# Redesigning a minibinder for a barstar domain-containing protein

The target is a barstar (barnase inhibitor) domain-containing protein from Micrococcales.

Target sequence: MTTDWIAMPGSPTLEEKSEPYLVRASESGHLRQFLSSAGASVVDVDLGDSTSLVDVVGVLREGLEFPSWCGSGWDAVHDAFPELRAAWPLPLAIVVAGLPKLMAAKPHLALNTVLGLSRLCEEFSIAGDQVLVFYVGDRWDD

Starting binder: SDFIKKLVKLILSSDFRRFIRRLRRIIRRRRRGGKDEDDDDDIIEFVREALLDFLRKNIGDPPDDPDFDYFWSLILSWIKRFFRRQ

Folding the sequences together gives this model.
Amino acid sequence: MTTDWIAMPGSPTLEEKSEPYLVRASESGHLRQFLSSAGASVVDVDLGDSTSLVDVVGVLREGLEFPSWCGSGWDAVHDAFPELRAAWPLPLAIVVAGLPKLMAAKPHLALNTVLGLSRLCEEFSIAGDQVLVFYVGDRWDD
Amino acid sequence: SDFIKKLVKLILSSDFRRFIRRLRRIIRRRRRGGKDEDDDDDIIEFVREALLDFLRKNIGDPPDDPDFDYFWSLILSWIKRFFRRQ
Repeated sequence: MTTDWIAMPGSPTLEEKSEPYLVRASESGHLRQFLSSAGASVVDVDLGDSTSLVDVVGVLREGLEFPSWCGSGWDAVHDAFPELRAAWPLPLAIVVAGLPKLMAAKPHLALNTVLGLSRLCEEFSIAGDQVLVFYVGDRWDD
Repeated sequence: SDFIKKLVKLILSSDFRRFIRRLRRIIRRRRRGGKDEDDDDDIIEFVREALLDFLRKNIGDPPDDPDFDYFWSLILSWIKRFFRRQ
């Protein structure tokens, strides 16, 4: 049973952040098409098999094509992101799969991840760089 | 933990987004009321108290948990968004 997962947000404006959005996985293709047609770069990552913060950051590094010298941890992500901005046209949308599975298995890691991504978006919003996060899935835990 | 799962769901909920929009409106009004009343320390304390109250009303008292302490440090990153010019 889907509870908080919606078909699509209304028309999410890239200037008015209503982050994070929880979008049904069956709608992720439509979401990516909408974001792309609106001029956003779209990056897909899957957190469902992550078991540690190193795994989470690793998935992000791979999806965002971080340089191999980037360490693991949120501080490393934040240090690398200004260089990442130069490599990706803005706005940048990160479409995240696997959060319900991560939450069922490792709730503290799920919390850490949601907060880390929120901080990332906020830091770059202050600098004028629009980074958005959308979580795609079907339902939370059983 | 059960509290942590509820917290993740809460911060990703439409209720939370609505709460954040309300806070932003209140802060915007306080800034228009005068600079001395809108200094960063007063606004940070207001946001912290409002957020704690919101958490208590929706999911109960927070546990004594190091990962929750990390969450509070991340609240400061949100406060910066509420200080942005319109």

All structures and binding changes here are computed, and none has been checked by measurement.

## 1. Positions 17 and 77

Changing binder arginine 17 to tryptophan and serine 77 to aspartate is predicted to tighten the grip on the target. Arg17 lay against target Glu19 and hydrogen-bonded to the Pro20 backbone. Trp17 trades that bond for broader packing across Ser18, Glu19 and Pro20, while Asp77 only grazes target Arg119. Binder Arg24 also gains a salt bridge to target Glu122. Either substitution could be responsible, and this design becomes the parent.

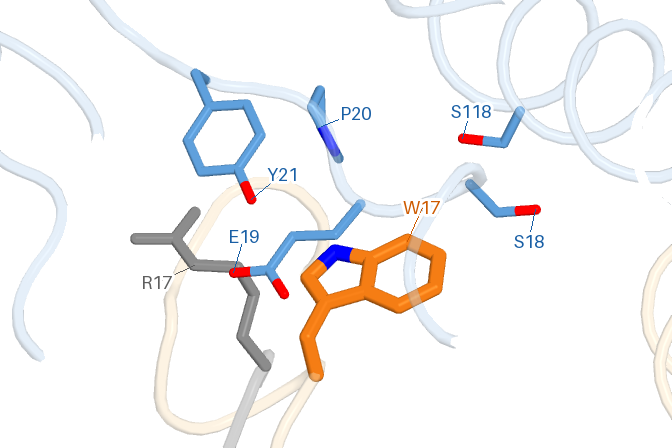
Arginine 17 to tryptophan near target Ser18, Glu19 and Pro20, with the old side chain gray, the new one orange and target residues blue. Each close-up shows one of several predicted models, with close polar atoms joined by dashes; only those that persist from model to model count as bonds in the text.

## 2. Positions 9 and 12

The binder bearing lysine 9 to tryptophan and leucine 12 to phenylalanine is expected to stick far worse than the parent. Trp9 leaves target Met103 and loses a backbone hydrogen bond to Thr3, reaching Trp5, Arg139 and Asp141 instead. Phe12 adds target Leu99 to its mostly hydrophobic neighbors. Both sites lie on the binder's first helix and touch target Trp140, so crowding is plausible.

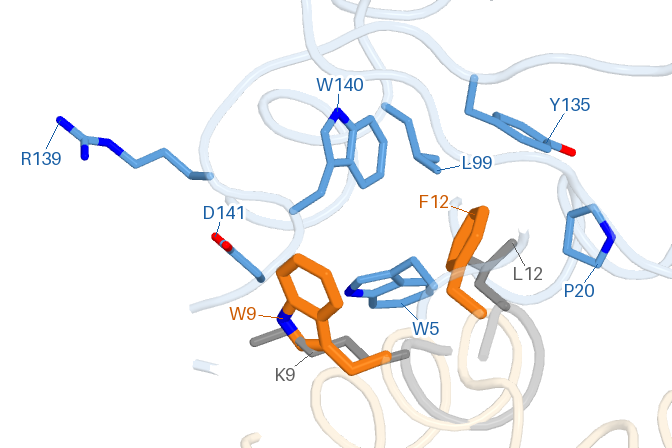
Lysine 9 to tryptophan and leucine 12 to phenylalanine near target Trp5, Tyr135 and Trp140.

## 3. Position 12

By prediction, leucine 12 to valine leaves binding about the same. The shorter side chain loses target Tyr135 but retains Pro20, Leu22, Val114 and Trp140, apparently enough to occupy this hydrophobic pocket. The parent keeps leucine.

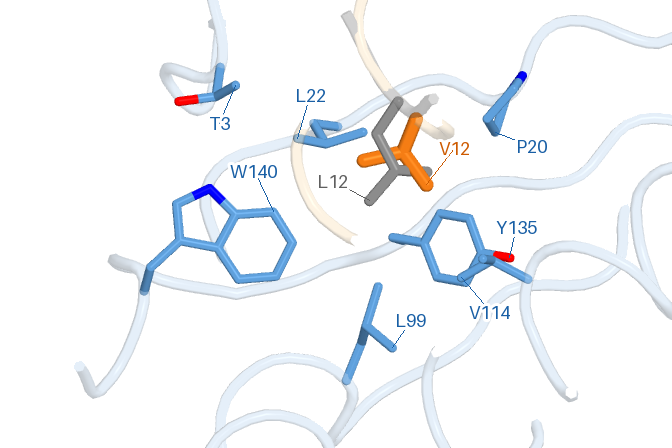
Leucine 12 to valine among target Pro20, Leu22, Val114 and Trp140.

## 4. Positions 71 and 81

In simulations, the design with phenylalanine 71 to leucine and arginine 81 to glycine, both in the fourth helix, binds about as favorably as the parent. Leu71 preserves the packing on target His108 and Leu111. Gly81 gives up a salt bridge to target Glu123 but also removes a positive charge beside Arg119, effects that may cancel. Neither substitution is kept.

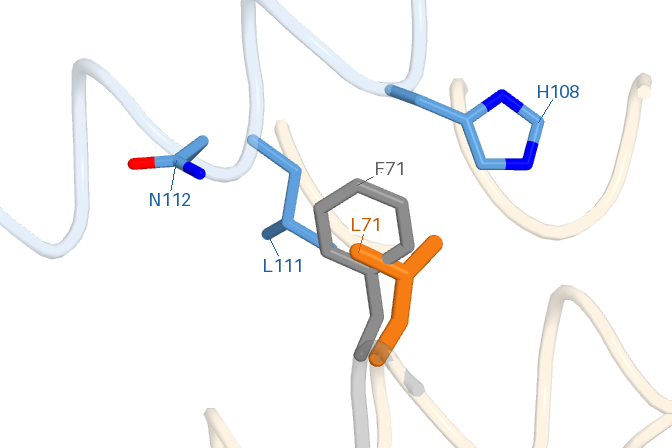
Phenylalanine 71 to leucine beside target His108, Leu111 and Asn112.

## 5. Positions 17 and 70

With tryptophan 17 to isoleucine and tyrosine 70 to phenylalanine, the modelled grip loosens. Ile17 still meets target Glu19 and Pro20 but loses Ser18, and position 70 has no lasting target contact before or after. Reduced coverage at 17 may be the cause, though the pair cannot be separated. The parent stands.

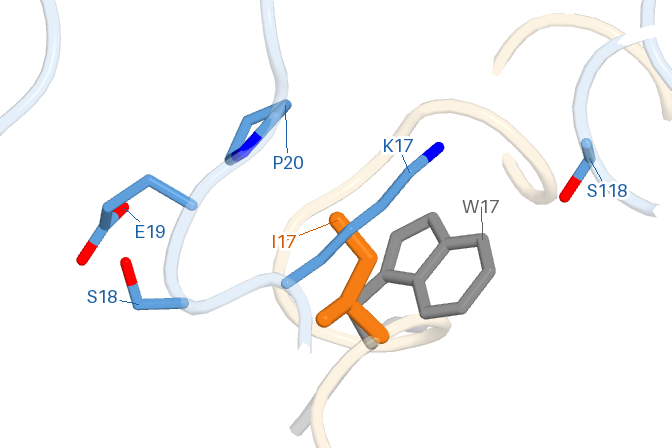
Tryptophan 17 to isoleucine near target Ser18, Glu19 and Pro20.

## 6. Position 8

The binder bearing valine 8 to phenylalanine is predicted to stick far worse than the parent. The ring meets the same target residues, Met103, Ala110 and Leu111, but the binder shifts, and its Ile4 loses target Pro107, His108 and Leu111. The ring probably needs more room than this site offers.

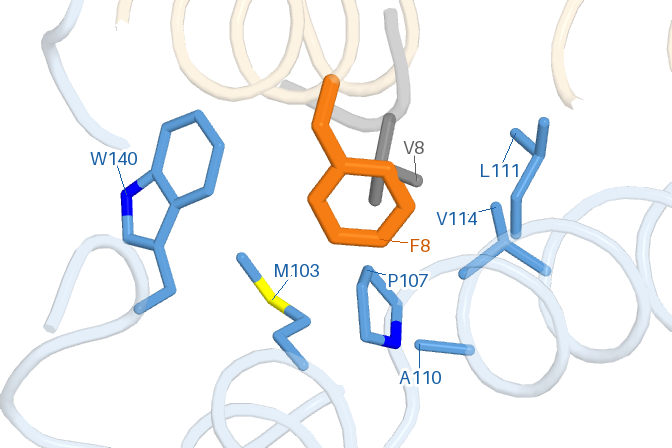
Valine 8 to phenylalanine against target Met103, Ala110 and Leu111.

## 7. Positions 8 and 21

On this prediction, valine 8 to lysine with arginine 21 to proline makes binding much weaker. No reliable bound arrangement emerges, so the new contacts are unknown. Lysine would put a charge into valine's hydrophobic site, while proline removes a salt bridge to target Glu19 and could distort the binder's second helix.

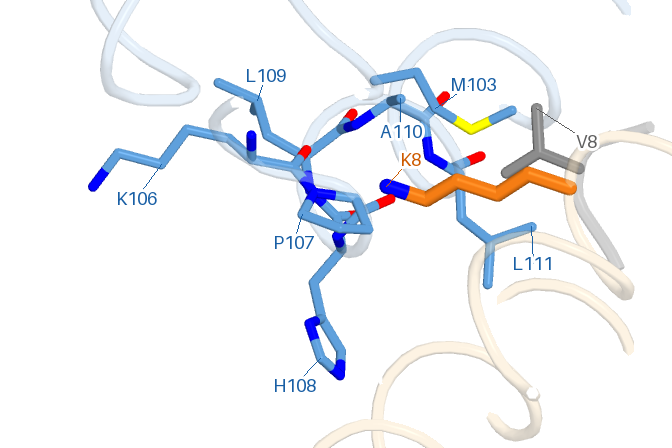
Valine 8 to lysine, overlaid on the parent's pose, near target Met103, Ala110 and Leu111.

## 8. Position 12

In the modelled complex, leucine 12 to phenylalanine alone binds far less favorably than the parent. Phe12 gains target Leu99 and loses Tyr135, and the binder moves, pulling its Ile4 off target His108 and Leu111. A pocket that accepts leucine or valine seems too tight for the ring, which could by itself account for design 2.

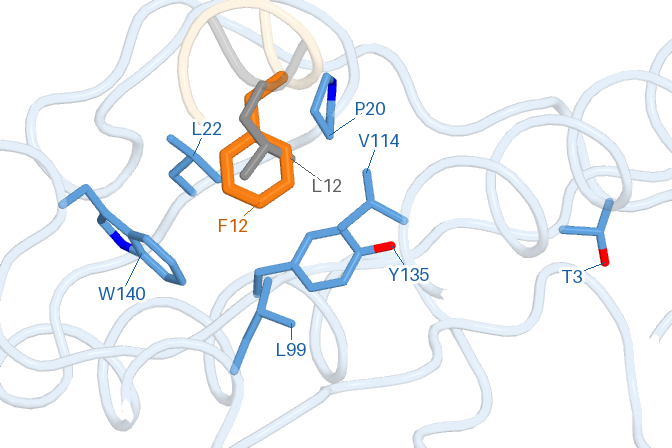
Leucine 12 to phenylalanine among target Leu22, Leu99, Val114 and Trp140.

## 9. Position 11

Isoleucine 11 to alanine tightens the predicted grip. Ile11 only brushed target Leu111, Val114 and Leu115, and alanine still brushes the last two. Binder Phe16 now packs against target Leu115 and binder Asp67 hydrogen-bonds to His108, although some packing is lost elsewhere. Trimming the side chain may let the helices settle more closely. This design becomes the parent.

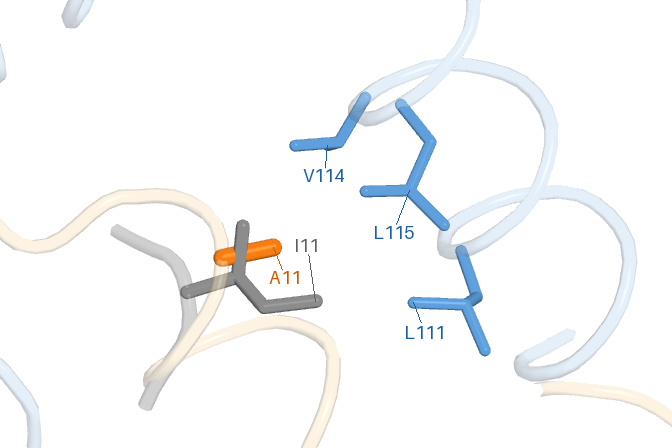
Isoleucine 11 to alanine facing target Leu111, Val114 and Leu115.

## 10. Position 74

The binder bearing leucine 74 to tyrosine is expected to stick far worse than the parent. From the fourth helix, Leu74 fitted against target Leu111, Asn112 and Leu115, whereas tyrosine retains only Leu115. Binder Tyr70 also loses its hydrogen bond to the target's His108 backbone. A flat ring seems a poor match for this site.

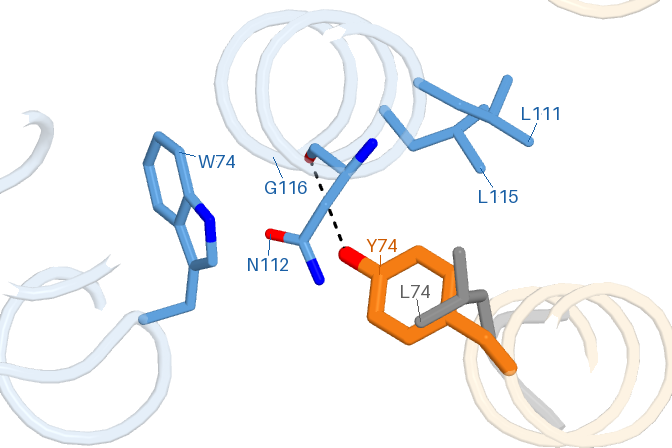
Leucine 74 to tyrosine near target Leu111, Asn112 and Leu115.

## 11. Positions 9 and 74

By prediction, lysine 9 to glutamine with leucine 74 to phenylalanine makes binding much weaker. Gln9 keeps target Trp140 and gains a backbone hydrogen bond to Thr3, but loses Met103. Phe74, like tyrosine, holds only target Leu115, and binder Tyr70 again loses its bond. The resemblance implicates the ring, though glutamine may contribute.

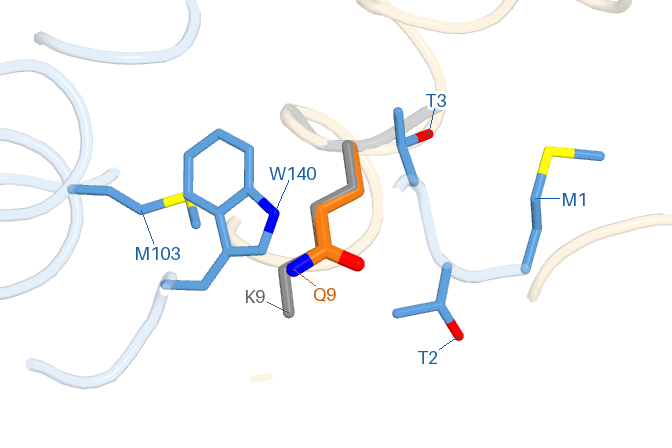
Lysine 9 to glutamine near target Thr3, Met103 and Trp140.

## 12. Position 74

In simulations, the leucine 74 to alanine design binds far less favorably than the parent. Alanine makes no persistent target contact, and binder Phe16 and Tyr70 lose their packing on target Leu115 and Leu111, respectively. Since both larger and smaller residues fare badly, leucine's particular shape appears to matter, and it stays.

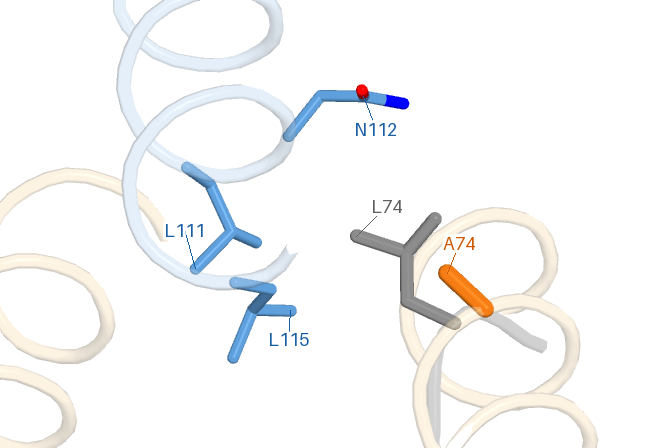
Leucine 74 to alanine opposite target Leu111, Asn112 and Leu115.

## 13. Position 5

Lysine 5 to phenylalanine loosens the computed grip and is discarded. Both side chains lie against target Met103 and Pro107, so local packing does not explain the result. Binder Phe16 loses target Leu115, and removing a positive charge near the target's acidic C-terminus may also count.

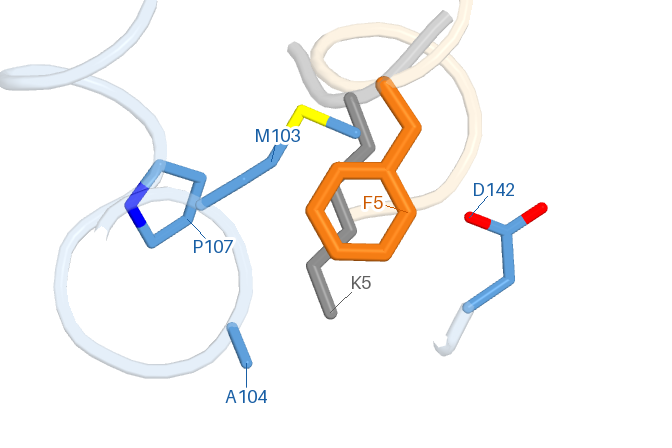
Lysine 5 to phenylalanine near target Met103, Pro107 and Asp142.

## 14. Position 4

The binder bearing isoleucine 4 to valine is predicted to stick about as well as the parent. Valine still reaches target Pro107, His108 and Leu111, suggesting that isoleucine's extra carbon adds little. The parent is unchanged.

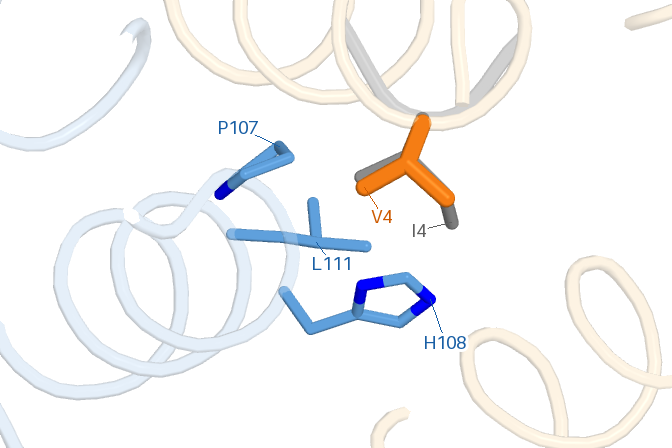
Isoleucine 4 to valine against target Pro107, His108 and Leu111.

## 15. Position 17

On this prediction, tryptophan 17 to tyrosine makes binding stronger. In the parent, Trp17 touches target Glu19 and Ser118, while tyrosine keeps only Ser118. The fourth helix gains packing, with binder Ile75, Trp78 and Arg81 meeting target Leu115, Ser118 and Glu123, respectively. The benefit may therefore be indirect. This design becomes the parent.

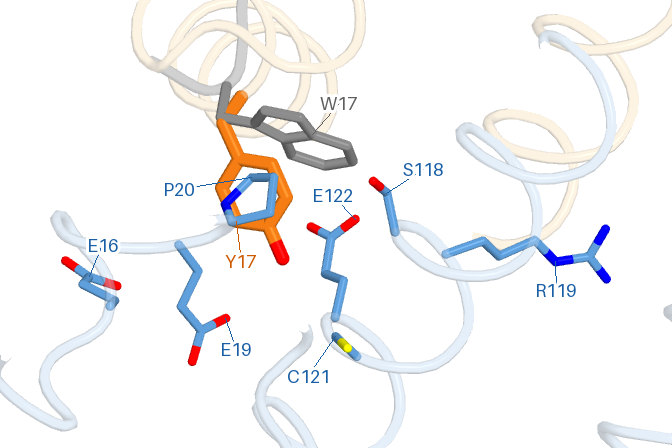
Tryptophan 17 to tyrosine near target Glu19, Ser118 and Glu122.

## 16. Position 13

In the modelled complex, the serine 13 to tryptophan design binds about as favorably as the parent. This loop serine scarcely reached target Met1 and Thr3, whereas tryptophan rests against Met1. A chain terminus is often mobile, which may make such packing worth little. Serine stays.

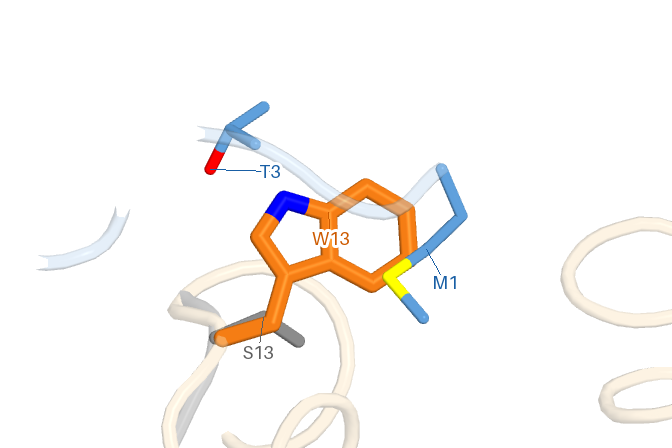
Serine 13 to tryptophan beside target Met1 and Thr3.

## 17. Positions 17 and 21

With tyrosine 17 to methionine and arginine 21 to glutamate, the predicted grip neither tightens nor loosens appreciably. Met17 keeps target Ser118 and adds Ser18 and Glu19. Glu21 replaces a glancing contact with target Glu122 by a hydrogen bond to Ser18. These additions bring no evident net gain, and neither substitution is kept.

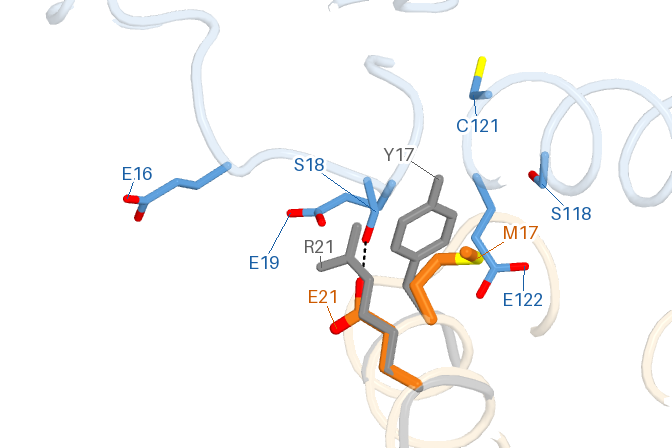
Tyrosine 17 to methionine and arginine 21 to glutamate near target Ser18, Glu19, Ser118 and Glu122.

## The resulting binder

Design 15 is the best overall, carrying isoleucine 11 to alanine, arginine 17 to tyrosine and serine 77 to aspartate. It is predicted to bind far better than the starting design, with a confidently modelled interface.

Final binder: SDFIKKLVKLALSSDFYRFIRRLRRIIRRRRRGGKDEDDDDDIIEFVREALLDFLRKNIGDPPDDPDFDYFWSLILDWIKRFFRRQ

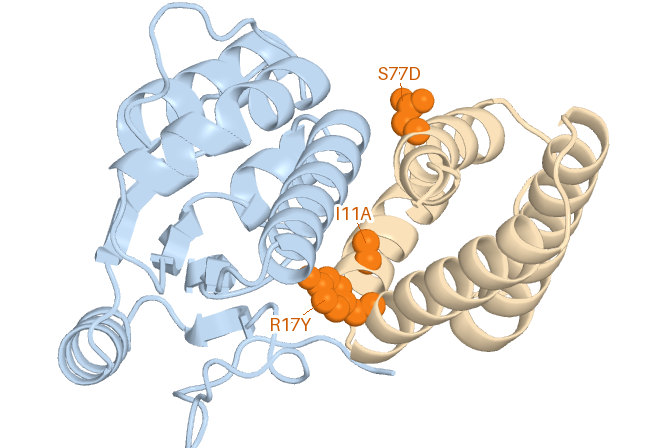
The final complex, with the target pale blue, the binder pale orange and side chains that differ from the start as orange spheres.

## What this target wants

The predictions favor closely fitted aliphatic side chains at the center of the interface: binder Val8 against target Met103, Ala110 and Leu111; leucine or valine at 12 in the pocket lined by Leu22, Val114 and Trp140; and Leu74 against Leu111, Asn112 and Leu115. Isoleucine or valine serves at 4, and alanine is preferred to isoleucine at 11.

Around this core, they favor lysine over phenylalanine at 5 and tyrosine over tryptophan at 17. In the final model, binder Phe16, Phe71, Ile75 and Trp78 cover target Leu115. Binder Asp67 and Tyr70 hydrogen-bond to target His108, and binder Lys5, Arg24 and Arg81 pair with target Asp141, Glu122 and Glu123, respectively.

The predictions argue against aromatic rings at 8, 12 and 74, against shrinking 74 to alanine and, less certainly, against charge at 8 or proline at 21. Fit appears to matter more to this target than added bulk.